User: The target is ketosteroid isomerase from Micrococcales.

Target sequence: MQRESGDAHIRRYYEVVDAGDVEGVLDIFTDDATYCRPGYEPMAGREALRAFYSGDRVIESGRHSVTSLLIDGDEAFVRGEFNGVLKDGSDAHLEFADFFRFGAGDHIAYRQTYFYAPLV

Starting binder: QAHDDDFADDEGEPEFGSAEEFFEAFLKDLKEALEELKEHSSYKMLKALLAVYKEIFEQQIKFVDPKNREDLQKEFNEIEEEWEEAIDEKKR

Modelled complex:
């Protein structure tokens, strides 16, 4: 994947997620994509991802900001920050990293998220 | 603050009951990630990922009870050596 195309795909992914557009998010993944997070079972396939992105969330609204991006072949690595408001009105700030591997049509085939936030 | 069951479904936010539980998952993930990535990923990508794991470890270890930090550091160092070997092998 060329860097400029990968940048657009990654930024679009976060824009669609921030908008709460579940079908838009699913369209960015391949049909058999996997999403992993430390401490949770991997989610595999469109129905598992749909359940995740359409489930009840504690976040009322928020924004992912990309602070660093590395694209190398069909892989991308992102460092960023999330700033949002929870449904109880409190603020959330979280540093994160994401690893992406692209598949057919430059859609996301694999995503792994890493967290920088302190445990509190 | 956050409701625990709702917080677990949040985009990009982990839910752990203690720093020790976080590090159990973190170190397990670090070991498994190398196995998943080393055949396909470039040394540059592995190096970037390892740097993030190290930064997270250094930031979060301060929340662990001081008496437990040395053991976690040893575990991290052992896994880090495995990553460095894989990176060196691919960098050539």
């Amino acid at each position: 994947m060329q860097r400029e195309s990968g940048d657009a795909h990654i930024r679009r992914y976060y824009e669609v997620v921030d908008a709460g557009d579940v079908e838009g998010v699913l369209d960015i993944f391949t049909d058999d994509a996997t999403y992993c997070r430390p401490g949770y079972e991997p989610m595999a396939g469109r129905e598992a991802l749909r359940a995740f992105y359409s489930g009840d969330r504690v976040i009322e609204s928020g924004r992912h900001s990309v602070t660093s991006l590395l694209i190398d072949g069909d892989e991308a690595f992102v460092r960023g920050e999330f700033n949002g408001v929870l449904k109880d009105g409190s603020d959330a700030h979280l540093e994160f990293a994401d690893f992406f591997r692209f598949g057919a049509g430059d859609h996301i085939a694999y995503r792994q998220t890493y967290f920088y936030a302190p445990l509190v | 603050q956050a409701h625990d069951d709702d917080f677990a479904d949040d985009e990009g936010e982990p839910e752990f009951g203690s720093a020790e539980e976080f590090f159990e998952a973190f170190l397990k993930d670090l070991k498994e990630a190398l196995e998943e990535l080393k055949e396909h990923s470039s040394y540059k990508m592995l190096k970037a990922l390892l740097a993030v794991y190290k930064e997270i470890f250094e930031q979060q270890i301060k929340f662990v009870d001081p008496k437990n930090r040395e053991d976690l550091q040893k575990e991290f160092n052992e896994i880090e050596e495995e990553w460095e070997e894989a990176i060196d092998e691919k960098k050539r």

Advisor: All structures and binding effects here are model predictions, so experiments might show something different.

User: What do M45L and Q60Y do to the binder?

Advisor: The design ranks far lower, and no reliable binding pose emerges. In the starting binder's second helix, Met45 nestles among the target's Leu70, Phe77 and Phe99, while Gln60 hydrogen-bonds to the target backbone at Ala117 and Leu119. Branched leucine or bulky tyrosine may fit poorly. The start remains the reference, which changes only when a step outranks it.

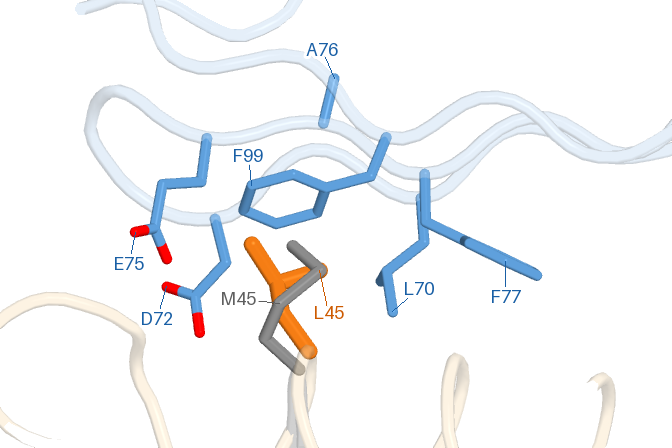
M45L beside target Leu70, Phe77 and Phe99, with the old side chain gray, the new orange and the target blue. Throughout, dashed lines are the polar contacts of just the one model drawn; a bond that most other predictions lack is treated as absent in the text.

User: How about A48L with L49D?

Advisor: Predicted affinity falls sharply, again without a trustworthy pose. Both positions face the target's Phe77, and binder Leu49 also meets Phe99 and Tyr114. Burying a charge among these rings is probably costly, though the larger Leu48 could also crowd them.

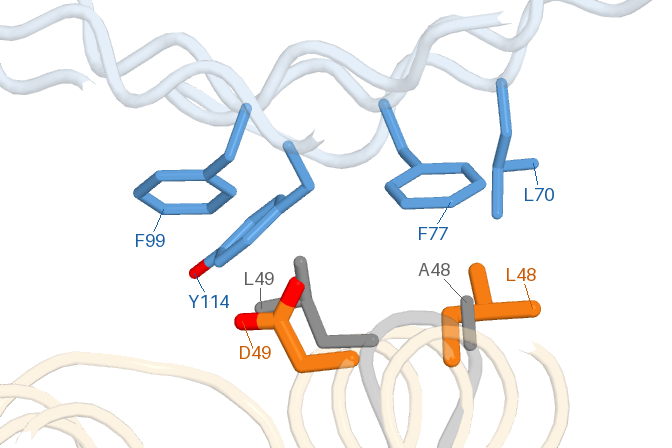
L49D and A48L near target Phe77, Phe99 and Tyr114.

User: And P14A with F63N?

Advisor: The ranking holds about level. The binder's loop loses a marginal contact with target Tyr40, and Asn63 only grazes the Pro118 that phenylalanine covered. The binder shifts, bringing its Phe7 against target Ile59 and Leu94, which may compensate.

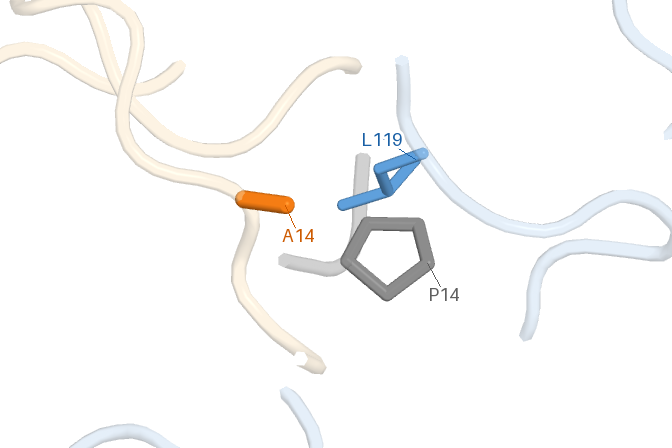
P14A near target Leu119, with the old binder overlaid on the new pose.

User: What about E11D and Y53Q?

Advisor: Predicted affinity is essentially unchanged. Binder Asp11 lacks glutamate's salt bridge to target Arg111. Gln53 still leans on target Tyr114, but without tyrosine's hydrogen bond. Neither polar link seems essential in this slightly different design, whose pose shifts.

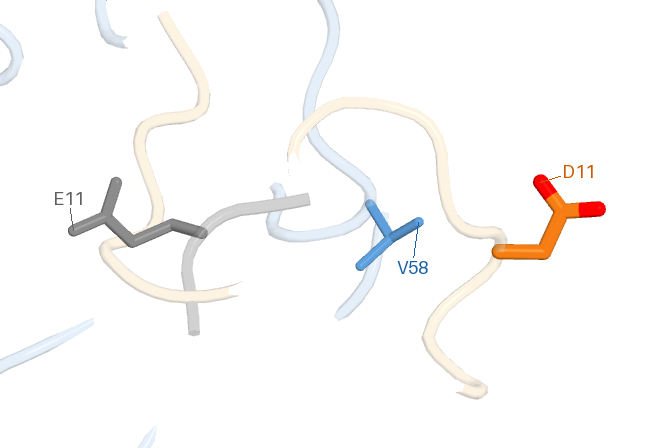
E11D near target Val58, with the old binder overlaid on the new pose.

User: What happens with D10L and E36D?

Advisor: This step ranks higher and becomes the reference. In the binder's loop, Leu10 settles against the target's hydrophobic Ile59 and Leu94, where aspartate made little contact. On the first helix, Asp36 forms a salt bridge with target Arg101, whereas glutamate only brushed Tyr110. Either could contribute.

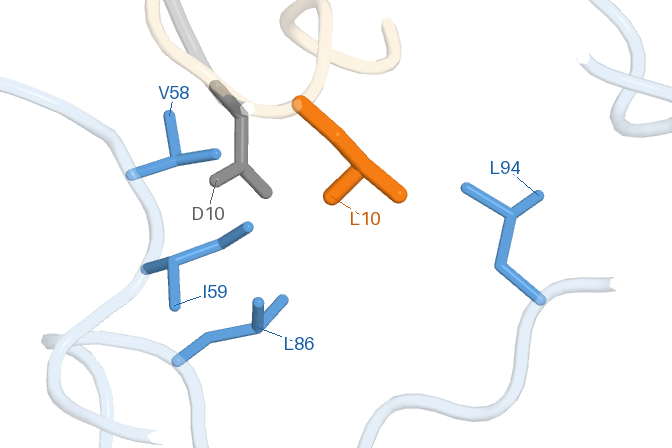
D10L beside target Val58, Ile59, Leu86 and Leu94.

User: How do E13I and M45I fare?

Advisor: They rank worse. The binder's loop trades Glu13's salt bridge with target Arg37 for contact with Leu119. Ile45 keeps target Leu70 and Phe99 but loses Ala76 and Phe77, perhaps because it lacks methionine's flexible reach.

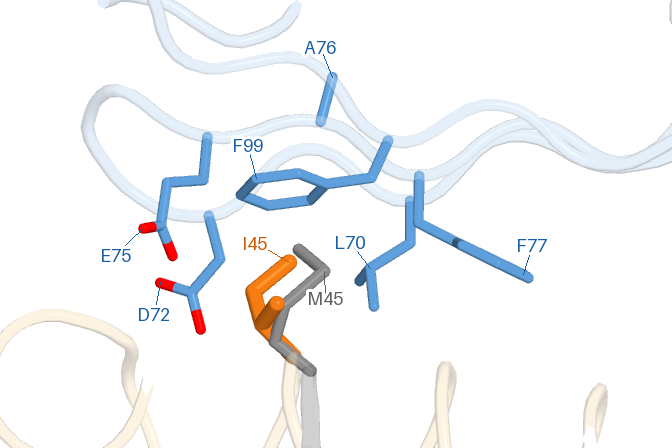
M45I among target Leu70, Ala76, Phe77 and Phe99.

User: And E13I with H40Y?

Advisor: Predicted affinity falls. Binder Ile13 finds target Leu94, Phe115 and Ala117, again giving up Arg37. At the first helix's end, Tyr40 loses histidine's hydrogen bond to target Asp74, and the nearby Asp36 bridge disappears too. The new hydrophobic contacts apparently don't repay these losses.

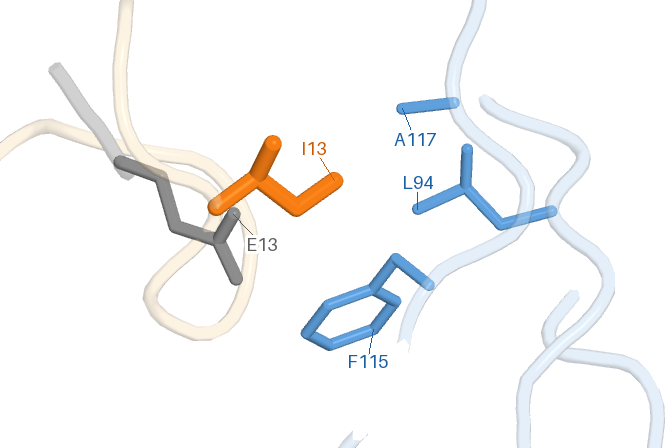
E13I near target Leu94, Phe115 and Ala117, with the old binder overlaid on the new pose.

User: What comes of L10D and L49I?

Advisor: The design ranks about the same, so the reference stays. Binder Asp10 gives up leucine's hydrophobic packing, while Ile49 keeps target Phe77 and Phe99 but loses Tyr114. The pose shifts and other contacts form, so Leu10 looks dispensable in this combination.

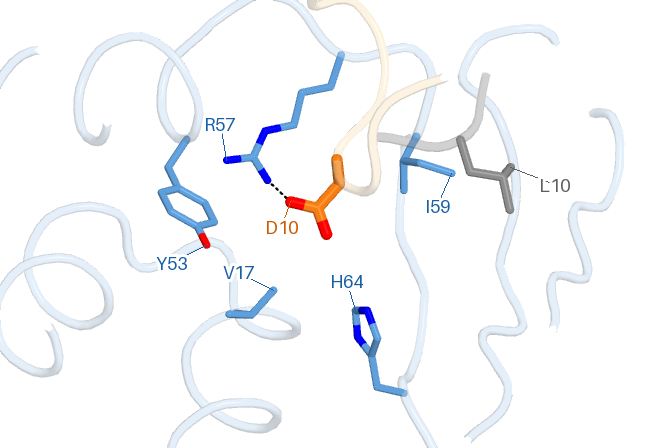
L10D near target Arg57, Ile59 and His64, with the old binder overlaid on the new pose.

User: What about F16A with D36E?

Advisor: That pair ranks lower. Alanine removes the loop's ring from target Gly39, and binder Glu36 fails to keep the Arg101 bridge despite having the same charge. The binder also moves, losing contact with target Pro38 through its Asp29.

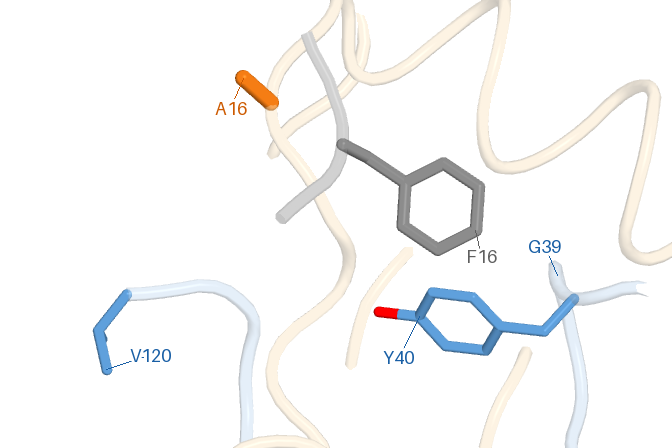
F16A near target Gly39, Tyr40 and Val120.

User: And Y53S with E55D?

Advisor: Predicted affinity drops. On the second helix, serine seems too small to replace Tyr53, which rested on target Pro38 and Tyr114 and hydrogen-bonded to Gln112. Binder Asp55 preserves the salt bridge to target Arg79 but loses the hydrogen bond to Tyr116.

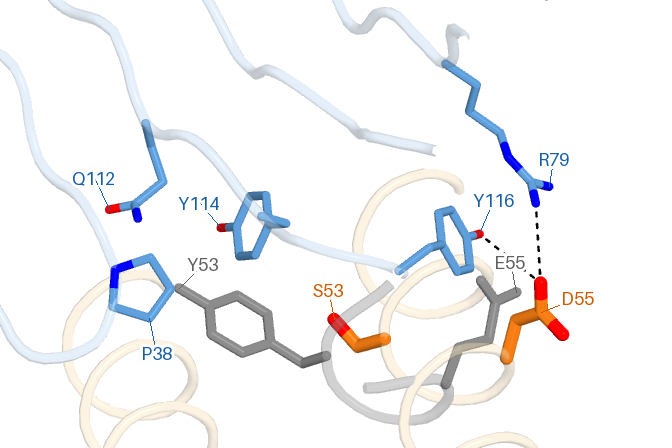
E55D and Y53S near target Pro38, Arg79, Gln112, Tyr114 and Tyr116.

User: What do L37W and H40S do?

Advisor: They rank much worse. Binder Trp37 extends beyond leucine's partner, target Phe99, to Arg101 and Tyr110, while Ser40 hydrogen-bonds to Arg101 instead of Asp74. The pose shifts and the binder's Asp36 bridge breaks, so tryptophan's extra contacts may reflect crowding.

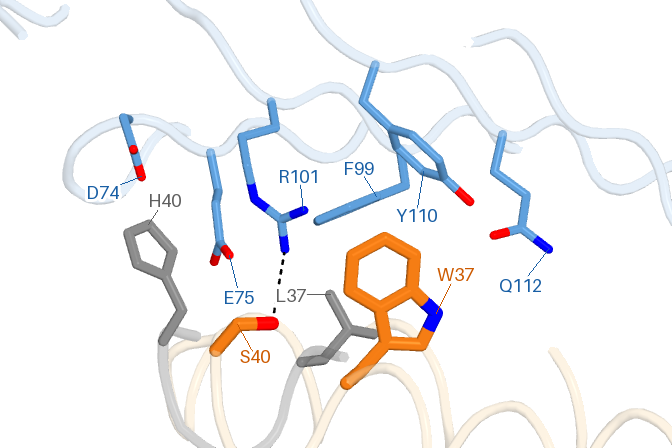
L37W and H40S near target Asp74, Phe99, Arg101 and Tyr110.

User: How about E13Y and E55F?

Advisor: Predicted affinity falls steeply, and the binder's placement becomes uncertain. Its Glu13 and Glu55 paired with target Arg37 and Arg79, respectively. Neutral rings cannot form those salt bridges, a plausible reason for the loss.

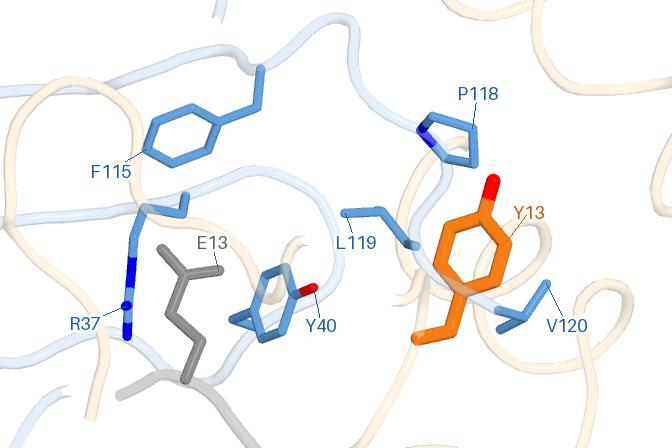
E13Y near target Arg37 and Tyr40, with the variant overlaid on the earlier pose.

User: And S18W with M45L?

Advisor: The design ranks far lower, with no dependable pose. The binder's loop residue Ser18 only skimmed target Val120, whereas Met45 was well surrounded. Both designs containing Leu45 lose their pose, which casts suspicion on it, although it never appears alone.

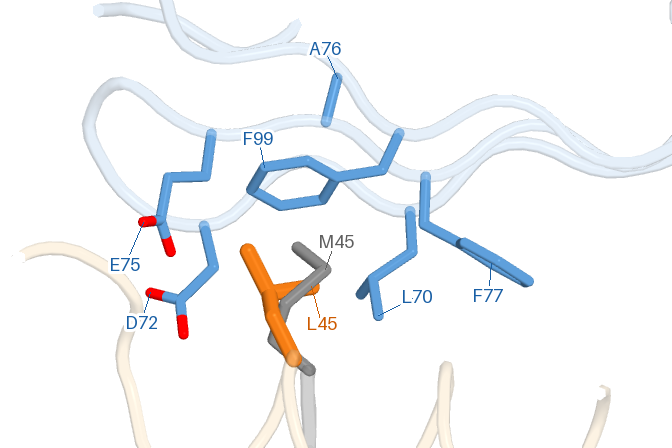
M45L among target Leu70, Glu75, Phe77 and Phe99.

User: What happens with E32R and D36Y?

Advisor: Predicted affinity rises greatly, making this the reference. On the first helix, Glu32 had no consistent partner, but the longer Arg32 reaches target Cys36 and Pro42 and hydrogen-bonds to Tyr110 and Gln112. Binder Tyr36 exchanges the Arg101 salt bridge for a hydrogen bond and lies against Tyr110. The pose shifts, bringing binder Phe26 and Asp29 to target Tyr114. The replacements' separate shares are unknown.

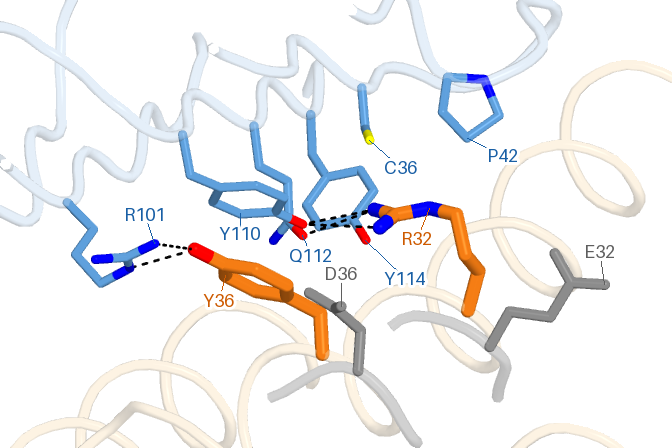
E32R and D36Y near target Cys36, Arg101, Tyr110 and Gln112, with the old binder overlaid on the new pose.

User: What about A2P and A8K?

Advisor: This step ranks better and becomes the reference. Neither loop alanine engaged the target steadily, nor does Pro2. Binder Lys8 makes a backbone-to-backbone hydrogen bond with target Leu119, and binder Leu10 gains Phe82. The loop may sit better, but these contacts don't explain why lysine would help.

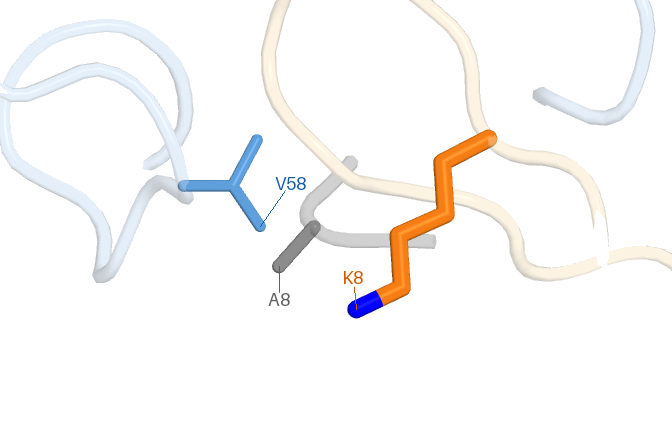
A8K near target Val58, with the old binder overlaid on the new pose.

User: And V52N with Q60M?

Advisor: They rank worse. On the second helix, polar Asn52 keeps target Phe77 but loses valine's contact with Arg79. Met60 touches target Ala117 but cannot supply glutamine's hydrogen bond to the Phe115 backbone. The binder's loop also loses contacts with target Ile59, Phe82 and Arg37.

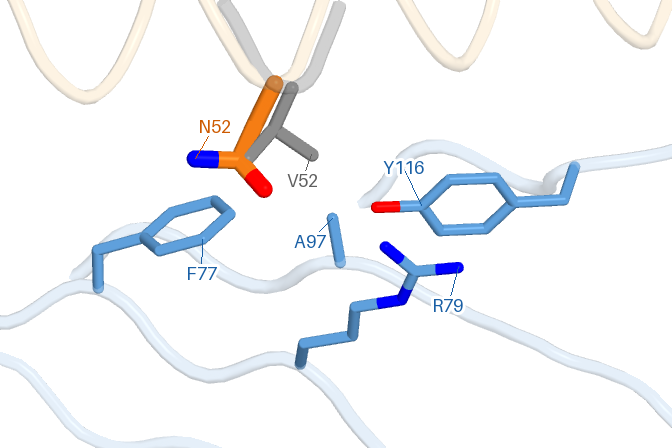
V52N near target Phe77, Arg79, Ala97 and Tyr116.

User: Which design comes out best, and what does this target want?

Advisor: The best carries A2P, A8K, D10L, E32R and E36Y relative to the start. It ranks far higher, with a confidently predicted interface.

Final binder: QPHDDDFKDLEGEPEFGSAEEFFEAFLKDLKRALEYLKEHSSYKMLKALLAVYKEIFEQQIKFVDPKNREDLQKEFNEIEEEWEEAIDEKKR

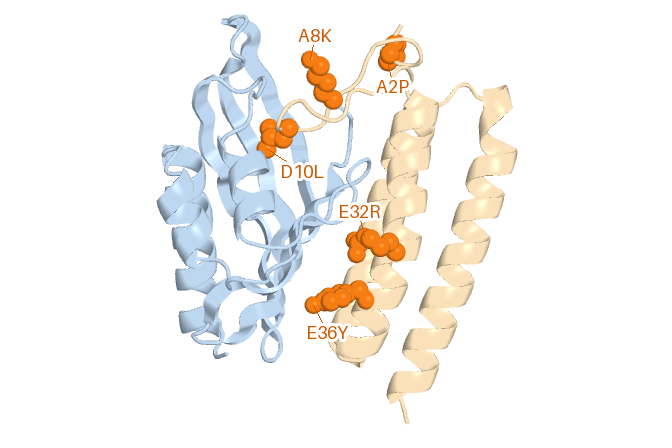
The final complex, with the target pale blue, the binder pale orange and changed side chains as orange spheres.

Because replacements come in pairs, individual preferences are inferences. The predictions favor a hydrophobic center over the target's Leu70, Phe77 and Phe99: flexible methionine at binder position 45, leucine at 37, leucine or isoleucine at 49, and valine at 52.

Around it, they favor side chains that both pack and hydrogen-bond: binder Arg32 and Tyr36 toward target Tyr110, Gln112 and Arg101, and binder Tyr53 toward Tyr114 and Gln112, though glutamine is tolerated there in one pairing. They also favor keeping binder Glu55 opposite target Arg79, Gln60 against the target backbone, and Glu13 in the loop, where Leu10 suits a hydrophobic patch but appears optional.

They disfavor designs with charge at binder position 49, branching at 45, tryptophan at 37, serine at 53, or hydrophobic replacements at 13, 55 and 60.